The target is a CbrC family protein from the Rhizobium/Agrobacterium group.

Target sequence: MAIAEEDLPHFEYFPDPIANGCVVAMHATCPCCGKDRGFMYRGPIYCKENIPHVCPWCIQGGEAQRRWDASFNDVFSIPKGVPKQIIDTVCTRTPGFESWQGNHWLFSKTDAMVFVGEIEGATLLAEADDAKIAACRRALDEWHFPKDFNFAEITRGGQPAVYLFRDRQSGEYSAYADMT

Starting minibinder sequence: SELEKKFYYFLNEFLDASKGGKIEAKYPRRTLKEMHRAVIHSLKDPDLLQKVYDVVGIYDSKLENMLENGASVEEVESFLRSVFNYYMSLLDED

Predicted complex (target, then binder):
Amino acid sequence: MAIAEEDLPHFEYFPDPIANGCVVAMHATCPCCGKDRGFMYRGPIYCKENIPHVCPWCIQGGEAQRRWDASFNDVFSIPKGVPKQIIDTVCTRTPGFESWQGNHWLFSKTDAMVFVGEIEGATLLAEADDAKIAACRRALDEWHFPKDFNFAEITRGGQPAVYLFRDRQSGEYSAYADMT
Amino acid sequence: SELEKKFYYFLNEFLDASKGGKIEAKYPRRTLKEMHRAVIHSLKDPDLLQKVYDVVGIYDSKLENMLENGASVEEVESFLRSVFNYYMSLLDED
């Protein structure tokens, strides 16, 4: 029996995993809970077992973490002011995303940032959102991309890929880029 | 441990992609890189960390040499597992 999109679990730090392609409509039995609720998470599942997918309910509720010690996001260089429970939420109860060199989460001084998504350059240019564009260009500069690189060519799963986050207190954007 | 989670995920990704016997180099490189990151992130003892730093370049060069010389999937897997076992021994000592 399929569940409507509005009944999906809420993810505080990843509000739109369907729009980002990380959760997809799919009829399959979740190996964690044994139910088919019509949606599956298709991103990385870091655990010792070979688990190809899990439903988003079992991510948000912590069932996958409890069953397989699964995690979905990596973290590096976490500021000292970020509470452990936020780190745990991001690592074990928030969907991950596909990336070329392994996904990781960005943090502010006291909180995790909210994942906006893997960007489409042409879409951001059409929206004329200067703050998002600037953050993405800074990420490309950190990868030493040429300044004349065509921003419109950035696509999901492309080279490079750019992952955009927002600090929910300040409203400021941060991003990182990767490629193979 | 973080090392175990990353190793098995990326090893399985490599093995799945290699079911036809052909190696795409990006997969074993990613497995090895993620092992380096995970063990460095997890170790606390600076003497044990130094042992990892001493071998990272050696392991990277060994993998590249194996790939250049046409190593089989089984040979690359065996190498990756040997690195995993060594890094696990350092975590156990830590």
């Amino acid at each position: 029996m399929a569940i409507a999109e509005e009944d999906l679990p809420h993810f505080e730090y990843f509000p739109d995993p369907i729009a980002n392609g990380c959760v997809v409509a799919m009829h399959a039995t979740c190996p964690c809970c044994g139910k088919d609720r019509g949606f599956m998470y298709r991103g990385p599942i870091y655990c010792k077992e070979n688990i190809p997918h899990v439903c988003p309910w079992c991510i948000q509720g912590g069932e996958a973490q409890r069953r397989w010690d699964a995690s979905f996001n990596d973290v590096f260089s976490i500021p000292k002011g970020v509470p452990k429970q936020i780190i745990d939420t991001v690592c074990t109860r928030t969907p991950g995303f596909e990336s070329w060199q392994g996904n990781h989460w960005l943090f502010s001084k006291t909180d995790a940032m909210v994942f906006v998504g893997e960007i489409e350059g042409a879409t951001l240019l059409a929206e004329a959102d200067d703050a998002k564009i600037a953050a993405c260009r800074r990420a490309l500069d950190e990868w030493h991309f040429p300044k004349d690189f065509n921003f419109a060519e950035i696509t999901r799963g492309g080279q490079p890929a750019v992952y955009l986050f927002r600090d929910r207190q300040s409203g400021e954007y941060s991003a990182y880029a990767d490629m193979t | 441990s973080e090392l175990e989670k990353k190793f098995y995920y990326f090893l399985n990704e490599f093995l799945d992609a290699s079911k036809g016997g052909k190696i795409e180099a990006k997969y074993p490189r990613r497995t090895l890189k993620e092992m380096h990151r995970a063990v460095i992130h997890s170790l606390k003892d600076p003497d044990l960390l130094q042992k990892v730093y001493d071998v990272v370049g050696i392991y990277d060069s060994k993998l590249e040499n194996m790939l250049e010389n046409g190593a089989s999937v089984e040979e690359v897997e065996s190498f990756l597992r040997s690195v995993f076992n060594y890094y696990m021994s350092l975590l156990d000592e830590d």

Every structure and binding outcome described here is computed rather than measured.

## Y9I

The binder's Y9, on helix 1, rests against the target's P44, I45 and Y46. How would Y9I change the interaction?

It would greatly weaken predicted binding, and the mutant has no reliable docked position. A short, branched side chain probably cannot cover this loop as the ring does. The starting design remains the parent, on which changes are made.

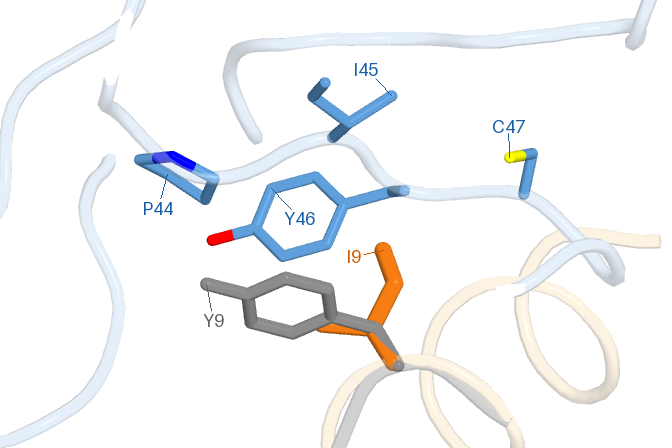
Y9I overlaid on the parent's pose near target P44, I45, Y46 and C47, with the old side chain gray, the new one orange and target residues blue. The close-ups each come from a single predicted structure, whose polar contacts are dashed; only those that persist from model to model count as bonds in the text.

## Y9R

Does the Y9R mutant, which puts arginine against the same target loop, lose affinity?

Yes, a large loss is predicted, and the binder's placement is uncertain. Arginine has ample reach, so length alone seems no substitute for the aromatic ring.

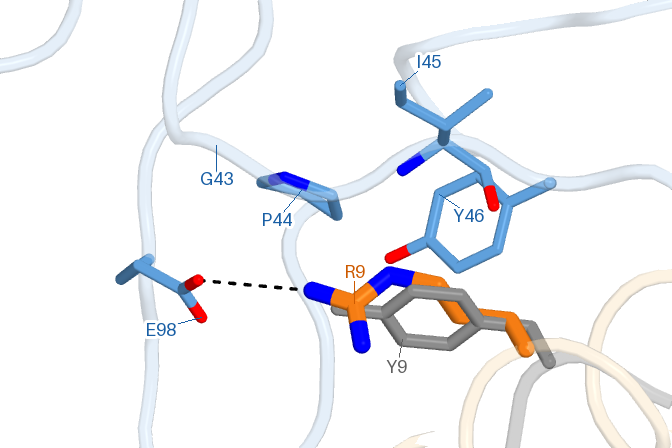
Y9R beside target P44, I45, Y46 and E98.

## K5L+D16E

The binder's K5 lies along target Y46 and C47, forms a salt bridge with D69 and hydrogen-bonds to its backbone. Binder D16 only grazes target N50. Is binding preserved, improved or reduced following K5L+D16E?

Predicted binding is sharply reduced, with no dependable pose to inspect. Leucine cannot make lysine's polar bonds, which may matter in this parent, but the effects of the two changes cannot be separated.

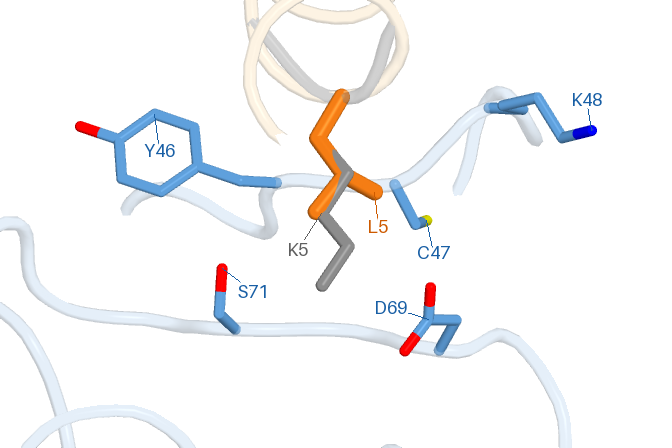
K5L overlaid on the parent's pose near target Y46, C47, D69 and S71.

## Y9N

If we introduced Y9N, placing a small amide where the tyrosine meets target P44, I45 and Y46, should we expect the binder to improve?

No, expect a steep decline. No convincing complex emerges. With hydrophobic, charged and polar replacements all faring badly, the loop appears to need a broad ring against it, and Y9 stays.

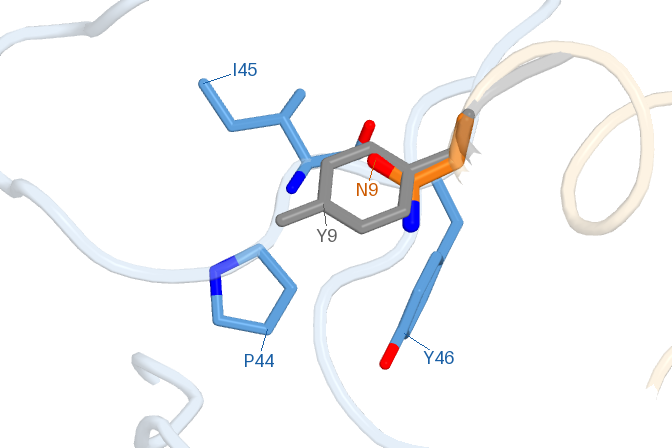
Y9N overlaid on the parent's pose near target P44, I45 and Y46.

## E34S

On helix 2, the binder's E34 sits near another negative charge, target D74. Does E34S improve binding, or is it a liability?

It improves predicted binding greatly, and this mutant becomes the parent. S34 merely brushes target Q101, so the benefit probably comes from relieving repulsion. Binder K6 now settles against target D74 and binder F10 against G102, although binder K33 loses its hydrogen bond to Q101.

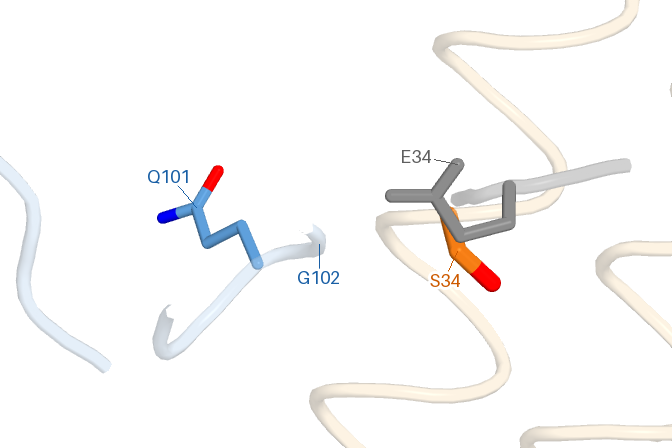
E34S beside target Q101 and G102.

## A38H

The binder's A38, a turn further along helix 2, makes no lasting contact with the target. Does A38H strengthen binding?

Yes, modelled binding is stronger, and H38 joins S34 in the parent. The histidine hydrogen-bonds to target D74, suggesting that this acid welcomes a donor long enough to reach it. Binder E2 and D16 also gain hydrogen bonds to target S71 and N50, respectively, while binder R37 gives up a salt bridge to D74.

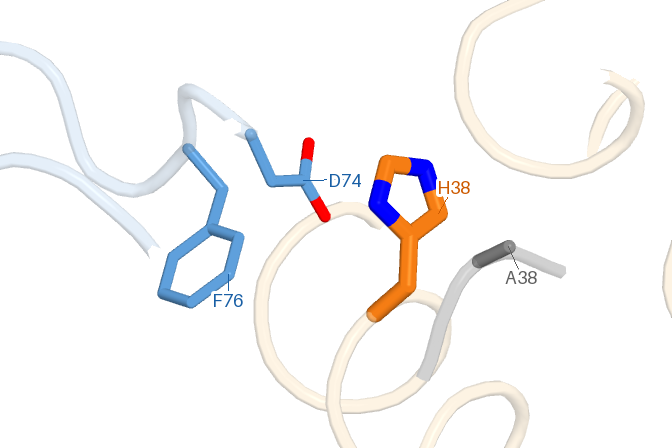
A38H beside target D74 and F76.

## K6F

The binder's K6, on helix 1, touches target Y46 and forms a salt bridge with D74. How would K6F change the interaction?

It would weaken it, by prediction, so K6 stays. Phenylalanine still touches both residues, but the salt bridge is gone. A bulky, rigid ring may be a poor neighbor for the aspartate.

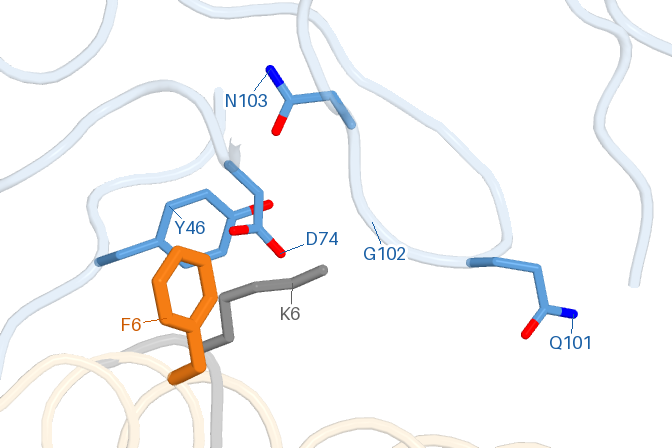
K6F beside target Y46, D74 and G102.

## R30V+R37Y

On helix 2, binder R30 pairs with target E98 and hydrogen-bonds to the backbone of S99 and W100. Binder R37 touches target F76 and Q101, bonds to the G102 backbone and pairs with D178. Does the R30V+R37Y mutant lose affinity?

Yes, computed affinity falls a long way. V30 hardly reaches target W100, and Y37 keeps only the contact with F76. The acids and backbone oxygens here probably favor positively charged donors, though neither change can be blamed alone.

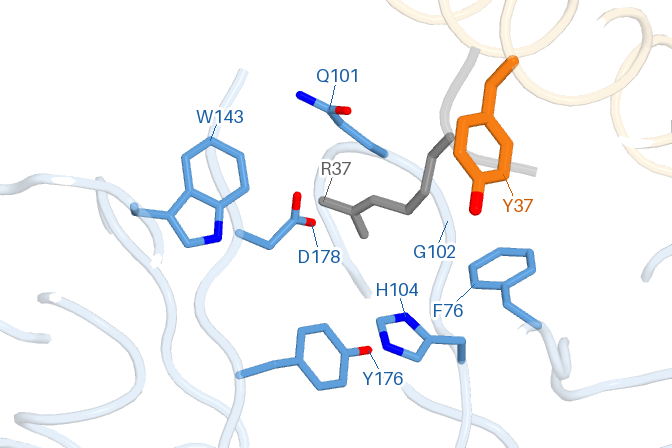
R37Y beside target F76, Q101, G102 and D178.

## K5N

Binder K5 lies against target Y46 and C47 and holds D69 through both charge and a backbone hydrogen bond. Is binding preserved, improved or reduced following K5N?

It is predicted to be reduced. Asparagine still touches Y46 and C47 and hydrogen-bonds to D69, but forms no salt bridge. The bridges from binder E4 to target K48 and binder R37 to target D178 also vanish, so the cost may be spread across the interface.

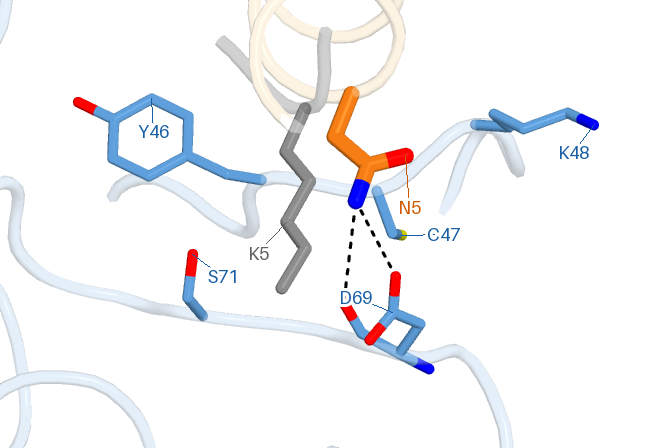
K5N beside target Y46, C47 and D69.

## Y8F+F10N

On helix 1, binder Y8 leans on target K48, and binder F10 on target Y46 and G102. If we introduced Y8F+F10N, should we expect the binder to improve?

No, expect a decline. F8 still meets K48, whereas N10 finds no stable partner. Losing the ring at position 10 is a plausible cause, but this mutant does not isolate it. Neither change is kept.

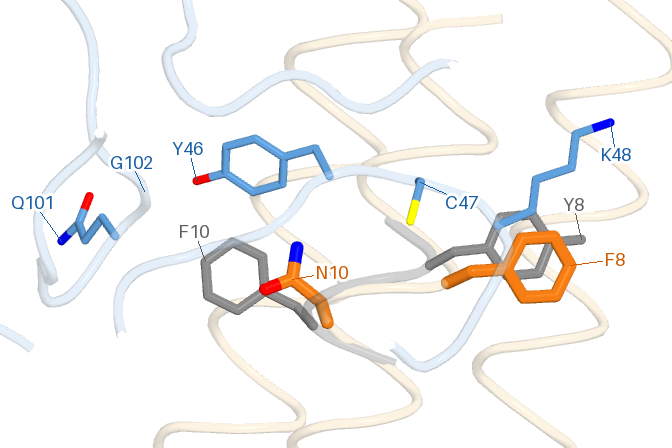
Y8F+F10N beside target Y46, K48 and G102.

## K6Q

Binder K6 offers its chain to target Y46 and its charge to D74. Does K6Q improve binding, or is it a liability?

It is a predicted liability. Glutamine touches both residues but trades the salt bridge for a hydrogen bond, and binder R30 loses its bridge to target E98. The positive charge may be useful in this parent, where binder E2 also lies near D74.

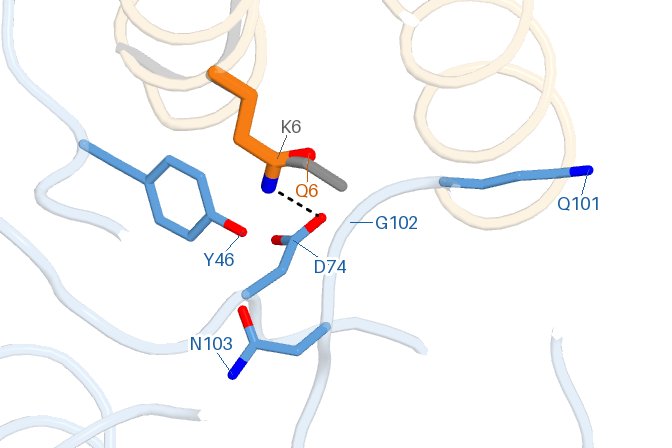
K6Q beside target Y46, D74 and Q101.

## E2M+R37K

Binder E2 hydrogen-bonds to target S71 and sits near the like-charged D74. Binder R37 engages target F76, Q101, G102 and D178. Does E2M+R37K strengthen binding?

Yes, predicted binding strengthens, and this mutant becomes the parent. M2 nestles against S71 and D74. K37 loses the D178 salt bridge but keeps the other partners and adds a hydrogen bond to target H104. Binder Y9 also gains contact with target I45 and a hydrogen bond to E98. Removing another acid near D74 may help, as may the lysine's fit, but their shares are unknown.

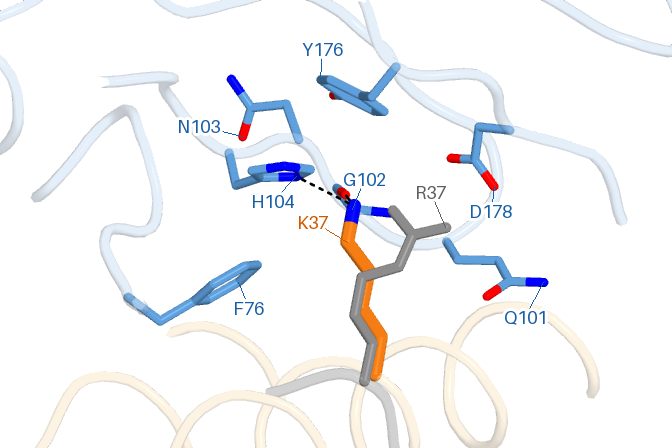
R37K beside target F76, G102, H104 and D178.

## K6L

In the new parent, binder K6 still touches target Y46 and pairs with D74. How would K6L change the interaction?

It likely wouldn't change predicted binding, and the parent is retained. Leucine keeps only the Y46 contact, so the contacts do not readily explain the tolerance. Perhaps the charge matters less once binder E2 is gone, or leucine fits better than phenylalanine and glutamine.

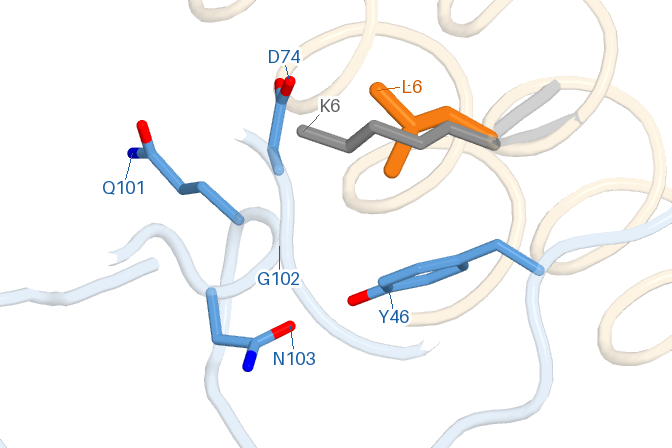
K6L beside target Y46, D74 and G102.

## F10Y

The ring of binder F10 sits against target Y46 and G102. Does the F10Y mutant lose affinity?

No, modelled affinity is about the same. Tyrosine keeps both contacts and adds a hydrogen bond to Y46, while binder Y9 and R30 lose bonds to target E98 and the W100 backbone, respectively. These effects may cancel, and the parent keeps F10.

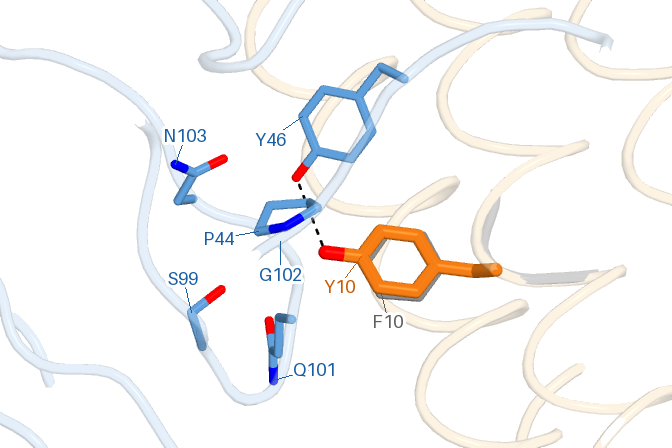
F10Y beside target P44, Y46 and G102.

## K5A+K6L

Binder K5 touches target Y46 and C47 and bonds to D69 and S71, while binder K6 meets Y46 and D74. Is binding preserved, improved or reduced following K5A+K6L?

It is roughly preserved in the prediction, and the parent stands. Both new side chains touch only target Y46. Since K6L alone is also neutral, K5's polar bonds seem dispensable here. The contacts leave unexplained why alanine is tolerated when asparagine costs binding in the earlier parent's model.

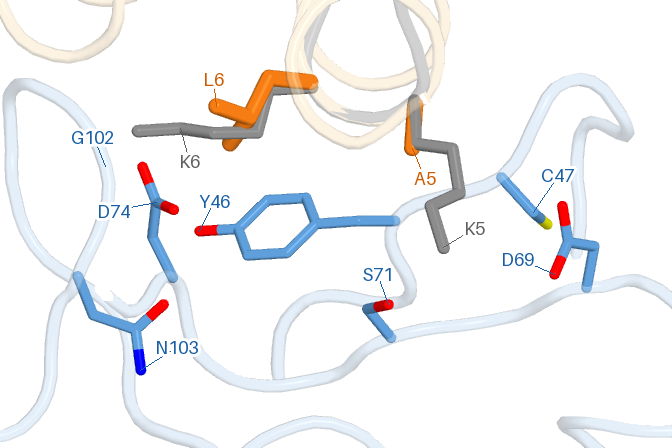
K5A+K6L beside target Y46, D69, S71 and D74.

## The design and its target

Which design comes out best?

The one carrying E2M+E34S+R37K+A38H ranks far above the start in predicted binding, and its interface is modelled with confidence.

Its sequence: SMLEKKFYYFLNEFLDASKGGKIEAKYPRRTLKSMHKHVIHSLKDPDLLQKVYDVVGIYDSKLENMLENGASVEEVESFLRSVFNYYMSLLDED

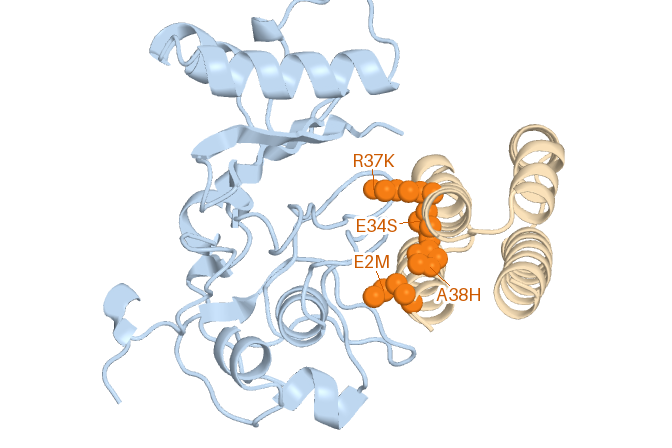
The whole final complex, with the target pale blue, the binder pale orange and the side chains of E2M+E34S+R37K+A38H as orange spheres.

What does this target want from a binder?

On binder helix 1, the predictions favor aromatic rings against the target loop around Y46: tyrosine at position 9 above all, and phenylalanine or tyrosine at 10. Lysines suit positions 5 and 6, though alanine at 5 with leucine at 6 does about as well in the best design. Near target D74, the predictions favor a small, neutral serine at binder position 34 and a hydrogen-bonding histidine at 38. Methionine at 2 is favored together with lysine at 37. Long, positive side chains at 30 and 37 appear to suit the target loop from E98 to H104.

The predictions argue against placing acids near target D74, giving up the ring at binder position 9, or removing both positive charges at 30 and 37. In the parents tested, they also disfavor K5N, K6F, K6Q, K5L+D16E and Y8F+F10N.